The target was spermidine N(1)-acetyltransferase from Bacillales.

Target sequence: MSTKRIHLTPFETTHIQYLHKWLNDERAIRMIGRTPLTYEEVVQEVENKRMNNDLILGIESDEKELVGWVFLKDIDYAHGRASIGILLSSESRGHGYGRMAMEQMIDLGFKQLRLNKIYLTTRGINEQAIALYEKIGFITEGKLRNHAYVDGKYVDTYFMGILASEWNK

Starting minibinder sequence: MKKKEREFIEFLEKNDSVNPYYLERLKEALEKGETERAILVLLILASQTPYPIRKKIKEFIEEMRK

Predicted complex (target, then binder):
Amino acid sequence: MSTKRIHLTPFETTHIQYLHKWLNDERAIRMIGRTPLTYEEVVQEVENKRMNNDLILGIESDEKELVGWVFLKDIDYAHGRASIGILLSSESRGHGYGRMAMEQMIDLGFKQLRLNKIYLTTRGINEQAIALYEKIGFITEGKLRNHAYVDGKYVDTYFMGILASEWNK
Amino acid sequence: MKKKEREFIEFLEKNDSVNPYYLERLKEALEKGETERAILVLLILASQTPYPIRKKIKEFIEEMRK
């Protein structure tokens, strides 16, 4: 038994093929509530994030495999806040990679970007993600009732945040 | 600061696409020998900088992690 680790790496054009696969994975579609995307649509999403000055990074295992991506978007330096997002390949789940990547990105956001608040939204049906975010230190700040249509029914969206003053790592 | 680090800083300084605020933060971290902070600043720079400069930044991060 070994402790598996990850590090954050620059996200490159060669990574888009993996992102395309992960965004179209059946489980990811169901839990995120996204429609399937063509490869070209994923290329455009990455380019839009770059044009918006989002901070986008790959998640790399000790074996040099790309296992996910993590990003900050809607970075607002005047108000000191940004939204965080993450997606892992289904094969890489269950190793603590999500927590490690989120913590590394949060630390970068608070310490190097000097943000005050990092926040996210997630579907209420995504109970494993909510539990993960709570363990990291996110606090639910609101519930947007019936905010998404997923798998034939309306579901709530949770708004969660963490403050720099609450980050002691 | 090591010679390869100084050479890389000079390379970045020649490219208008590199954010000067974070370039100065990188120089400070490298001068103090703070390798982990330097890598974090390089990750920010890589995300802000277009290809092919981004690839050079990634290669430098990989060297620092060896």

Every structure and outcome described here reflects a computed view of the interface rather than a laboratory measurement.

Round 1 assessed Y22W/K58T. Binder Tyr22, in helix 2, lay against target Leu113, and Lys58, in helix 4, against target Pro10 and Glu12. The variant was predicted to outperform the starting design and became the parent sequence. Trp22 reached target Gln112 as well as Leu113, while Thr58 kept the Pro10 contact and hydrogen-bonded to Glu12. The broader ring, the new bond or both may have outweighed the loss of binder Arg25's hydrogen bonds to Gln112.

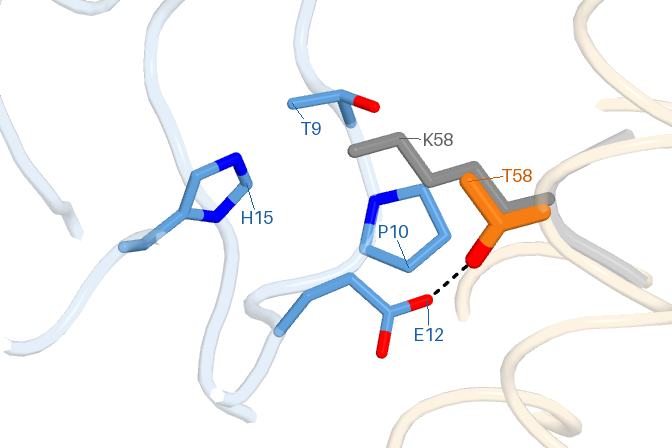
K58T beside target Thr9, Pro10, Glu12 and His15, with the old side chain gray, the new one orange and target residues blue. Throughout, dashed lines are the polar contacts of just the one model drawn; the discussion ignores those that don't recur across predictions.

Round 2 evaluated R37Y/K55E. Binder Arg37, in helix 3, rested on target Gln112, and Lys55, in helix 4, grazed target Glu12. Predicted binding was much weaker than for the parent sequence. Tyr37 still met Gln112, but Glu55 placed a negative charge near Glu12, making repulsion a plausible contributor.

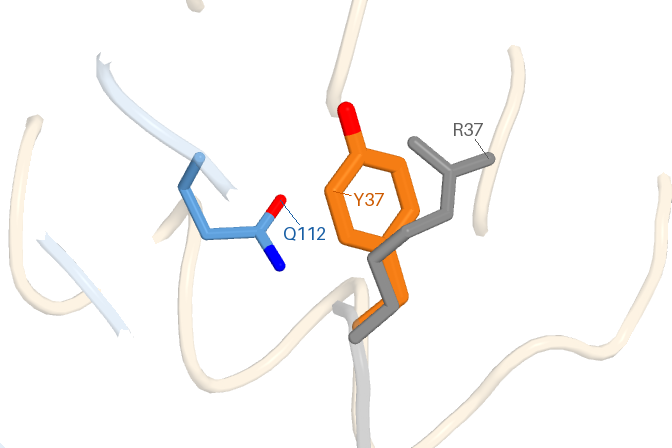
R37Y beside target Gln112.

Round 3 introduced L40H/R54P. Binder Leu40, in helix 3, contacted target Gln112; Arg54, in helix 4, formed a salt bridge with target Glu12 and lay against target Arg50. The pair sharply lowered predicted affinity, and no reliable bound arrangement emerged. Proline may have distorted helix 4, or polar histidine may have fitted poorly.

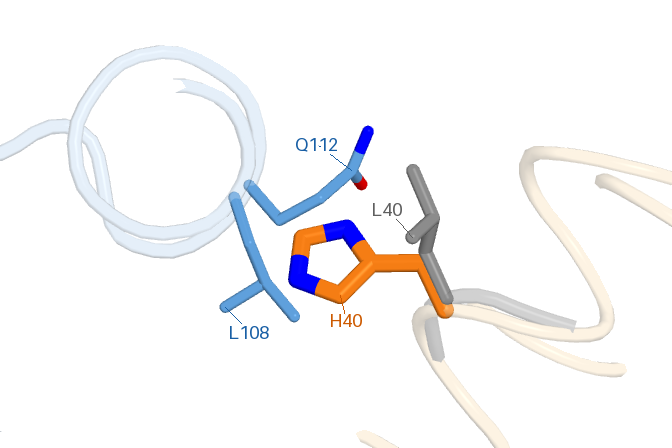
L40H overlaid on the earlier design's pose, with target Leu108 and Gln112.

Round 4 tested R37S/T58S, replacing the binder arginine on target Gln112 and the threonine at target Pro10 and Glu12. The variant was expected to bind about as tightly as the parent sequence, which was retained. Ser37 only brushed Gln112, to which binder Arg25 regained a hydrogen bond, and Ser58 preserved the threonine's contacts. Neither the long arginine nor the threonine methyl group appeared essential.

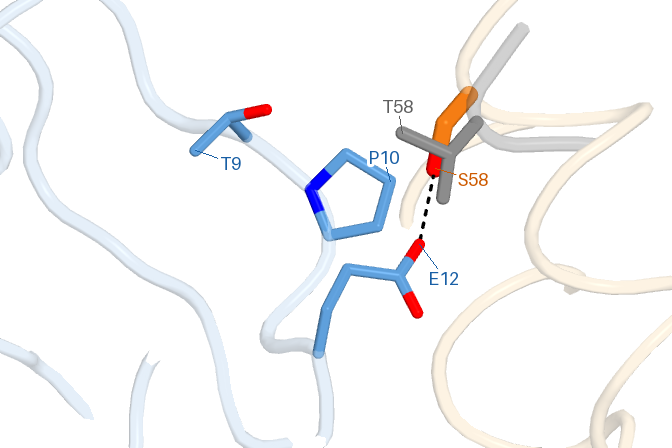
T58S with target Thr9, Pro10 and Glu12.

Round 5 assessed I44V/T58K. Binder Ile44, in helix 3, sat against target Leu108, Gln112 and Leu113, while Thr58 hydrogen-bonded to target Glu12. The variant fell far short of the parent sequence in the prediction. Val44 kept both leucines but lost Gln112, and Lys58 touched Glu12 without the hydrogen bond. Valine, one carbon smaller, may have underfilled this largely hydrophobic site.

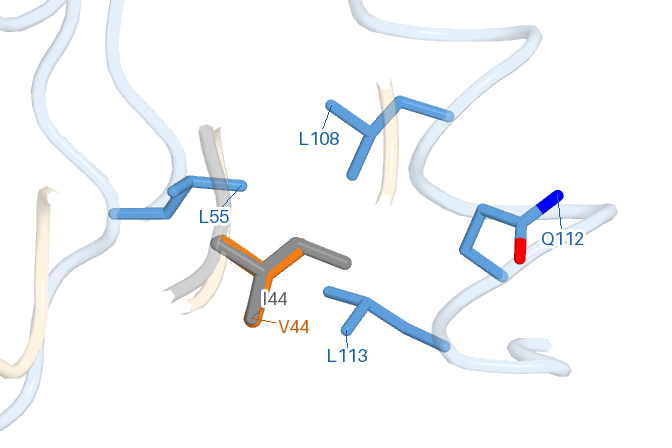
I44V among target Leu55, Leu108, Gln112 and Leu113.

Round 6 evaluated V41L/L43Y, both in helix 3. Binder Val41 skimmed target Gln112, whereas Leu43 nestled against target Leu8, Thr9, Pro10 and Leu57. Modelled binding was far weaker than for the parent sequence, and the binder could not be placed with confidence. A bulky, hydroxyl-bearing ring may not have fitted the leucine's site, although V41L could also have contributed.

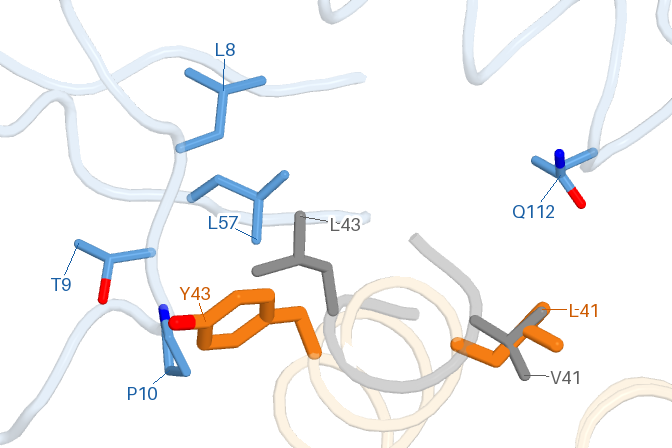
L43Y and V41L with target Leu8, Thr9, Pro10, Leu57 and Gln112.

Round 7 introduced L40G/T58K, removing the binder leucine on target Gln112 and the threonine bonded to target Glu12. Predicted affinity dropped below that of the parent sequence. Gly40 made only marginal contact with target Leu108, and Lys58 again lacked the hydrogen bond. Glycine offers little packing surface and tends to destabilize helices, which could explain the decline.

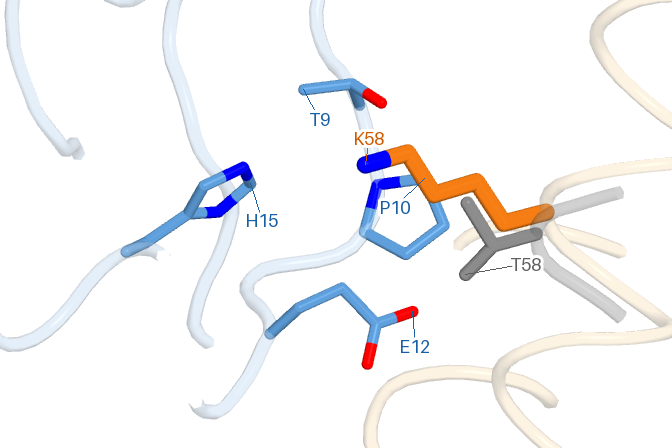
T58K near target Thr9, Pro10, Glu12 and His15.

Round 8 tested R37L/I44Y. Both original binder residues contacted target Gln112, and Ile44 also met target Leu108 and Leu113. The variant was expected to bind much less tightly than the parent sequence. Leu37 stayed on Gln112, but Tyr44 left Leu108 and Gln112, kept Leu113, touched target Leu55 and hydrogen-bonded to target Tyr77. The new bond apparently did not compensate for the isoleucine's fit.

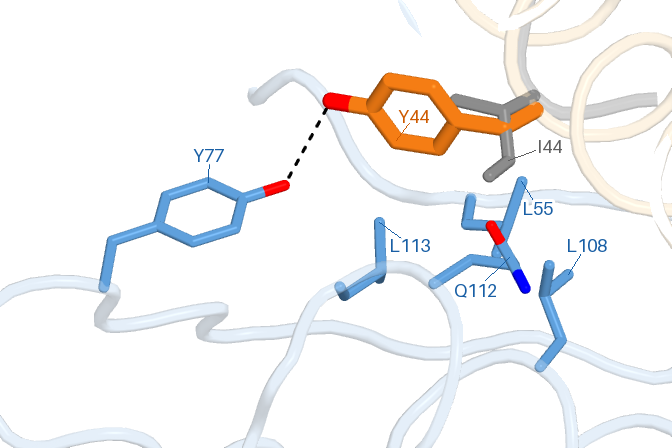
I44Y with target Leu55, Tyr77, Leu108, Gln112 and Leu113.

Round 9 assessed W22Y/I44N. Binder Trp22 and Ile44 shared target Gln112 and Leu113, with Ile44 also reaching Leu108. The variant was predicted to perform far worse than the parent sequence and had no dependable pose. Because the starting design had accommodated Tyr22, the likelier cause was a polar asparagine facing the target's leucines.

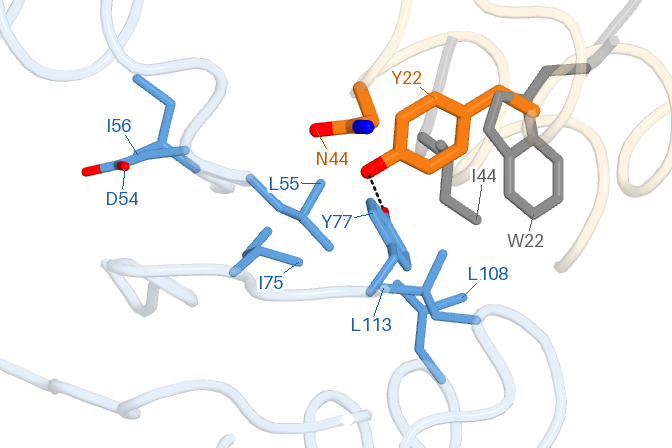
I44N and W22Y with target residues including Leu55, Tyr77, Leu108 and Leu113.

Round 10 evaluated R37F/L40F, at two binder positions resting on target Gln112. Computed binding was much weaker than for the parent sequence. Both rings touched Gln112, and Phe40 added target Leu108, so the contacts did not explain the result. Crowding by rigid rings on neighboring helical turns was one possibility.

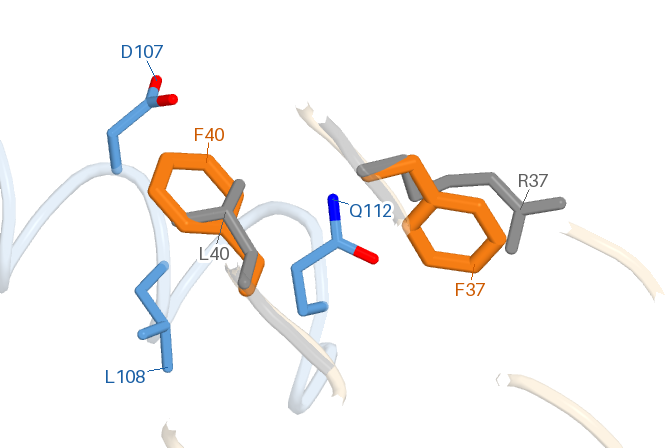
L40F and R37F near target Asp107, Leu108 and Gln112.

Round 11 introduced A46M/R65K. Binder Ala46, in helix 3, lay against target Pro10; Arg65, in helix 4, rested on target His7 and hydrogen-bonded to the backbone of target Leu8. Predicted affinity fell steeply from that of the parent sequence, leaving the bound position uncertain. Methionine may have been too large beside Pro10, or lysine may not have reproduced the guanidinium group's interactions.

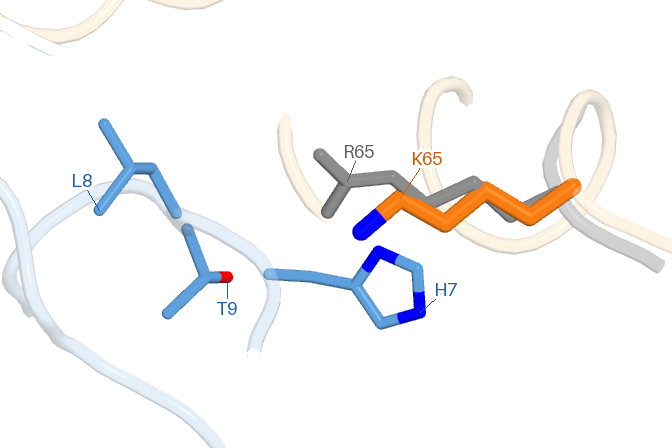
R65K overlaid on the earlier design's pose, with target His7, Leu8 and Thr9.

Round 12 tested L40S/R54W, replacing the binder leucine on target Gln112 and the arginine paired with target Glu12. The variant was expected to bind far less tightly than the parent sequence, and no convincing complex was obtained. As in round 3, a polar residue at position 40 accompanied the loss of Arg54, so their effects could not be separated.

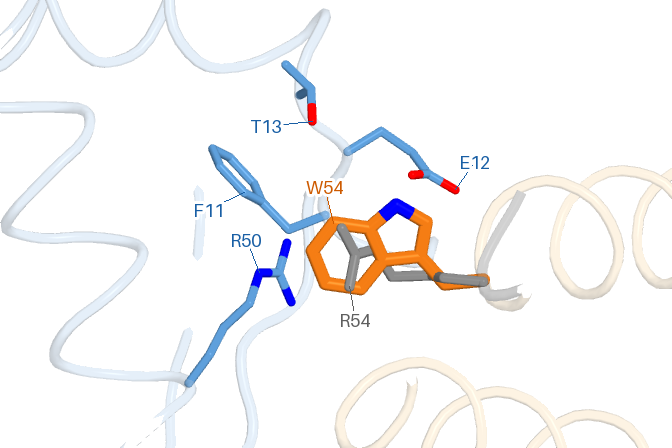
R54W overlaid on the earlier design's pose, with target Phe11, Glu12, Thr13 and Arg50.

Round 13 assessed F8H/L40A. Binder Phe8, in helix 1, had no stable target contact, and Leu40 lay on target Gln112. The variant was predicted to outperform the parent sequence and replaced it. Ala40 contacted both Leu108 and Gln112 of the target, while binder His8 made no steady contact and Arg54 no longer leaned on target Arg50. Alanine may have allowed a close approach while supporting the helix better than glycine, although an indirect effect of His8 remained possible.

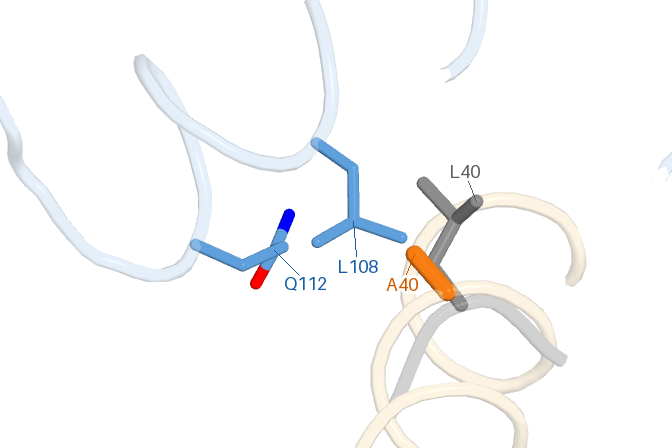
L40A beside target Leu108 and Gln112.

Round 14 evaluated V41S/I61L. Binder Val41 lightly touched target Gln112, and Ile61, in helix 4, sat on target Pro10. Modelled binding was weaker than for the new parent sequence. Leu61 retained Pro10, but Ser41 had no persistent contact and binder Ile44 lost Gln112, suggesting looser packing along helix 3.

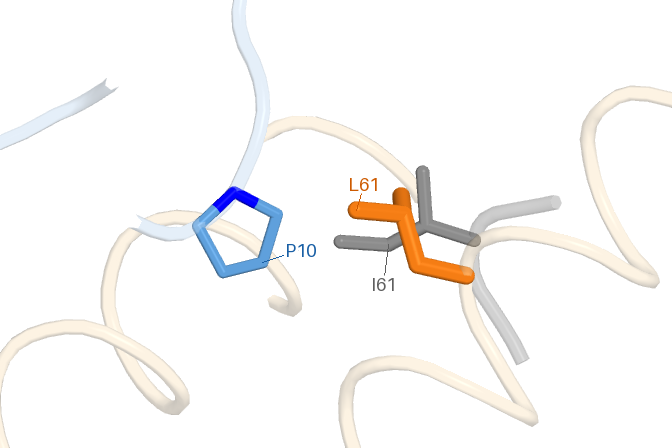
I61L beside target Pro10.

Round 15 introduced Y51E/T58K. Binder Tyr51, in a loop, had no lasting target contact, while Thr58 met target Pro10 and Glu12. Predicted affinity stayed about level, and the parent sequence was kept. Glu51 lay near the like-charged Glu12, and binder Arg54 lost its salt bridge to that residue, but Lys58 formed one instead. This exchange may have offset the loss.

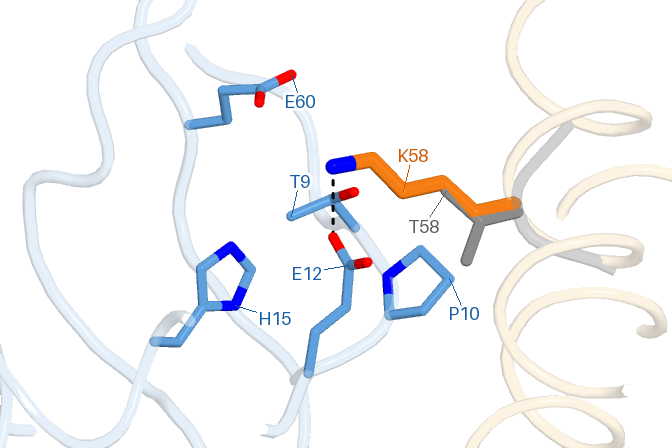
T58K with target Thr9, Pro10, Glu12, His15 and Glu60.

Round 16 tested R37P/Y51E. Binder Arg37 now only grazed target Gln112, and Tyr51 had no regular target partner. The variant was expected to bind about as tightly as the parent sequence and was not carried forward. Pro37 also grazed Gln112, to which binder Arg25 hydrogen-bonded. Glu51 again approached target Glu12 and the Arg54 salt bridge again disappeared, this time without Lys58 to replace it, suggesting that the bridge was not indispensable.

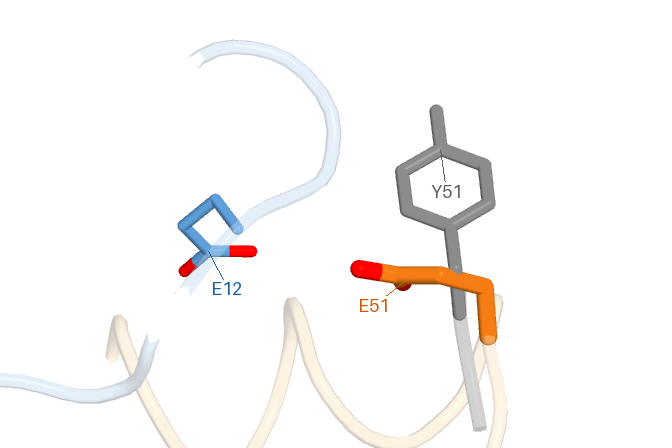
Y51E near target Glu12.

The best design came from round 13 and carried F8H/Y22W/L40A/K58T. It surpassed the starting design in the predictions, with a confidently modelled interface.

Final sequence: MKKKEREHIEFLEKNDSVNPYWLERLKEALEKGETERAIAVLLILASQTPYPIRKKITEFIEEMRK

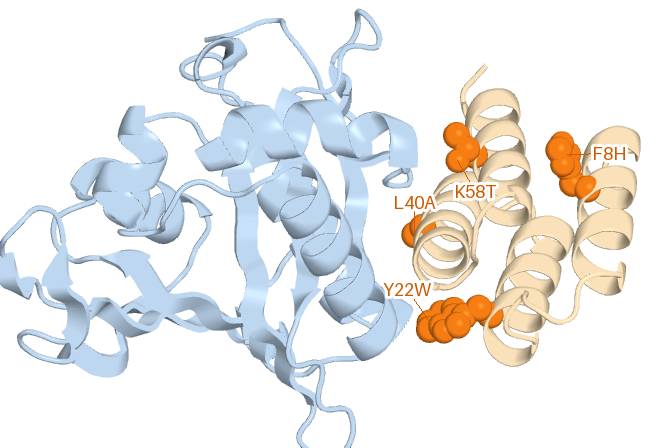
The final complex, with the target pale blue, the binder pale orange and side chains differing from the start as orange spheres.

The predictions favored closely fitting nonpolar side chains on helix 3: Leu43 against target Leu8, Thr9, Pro10, Leu57 and Leu108, and Ile44 and the small Ala40 at the target's Leu108 and Gln112. Binder Trp22 joined Ile44 on target Leu113, while Ala46 and Ile61 met target Pro10. The favored polar contacts ran from binder Ser47, never varied, to the backbone of target Asp54 and Ile56; from Arg65 to the target Leu8 backbone; and from Arg54 and a small hydroxyl residue at position 58 to target Glu12. Binder position 37 tolerated serine or proline, and glutamate at 51 came without clear cost.

Because changes came in pairs, the cautions remained inferences. The predictions argued against replacing binder Ile44, enlarging positions 43 or 46, placing glycine, polar or aromatic residues at 40, and putting rings such as tyrosine or phenylalanine at 37. Proline or tryptophan at 54 and glutamate at 55 were likewise disfavored.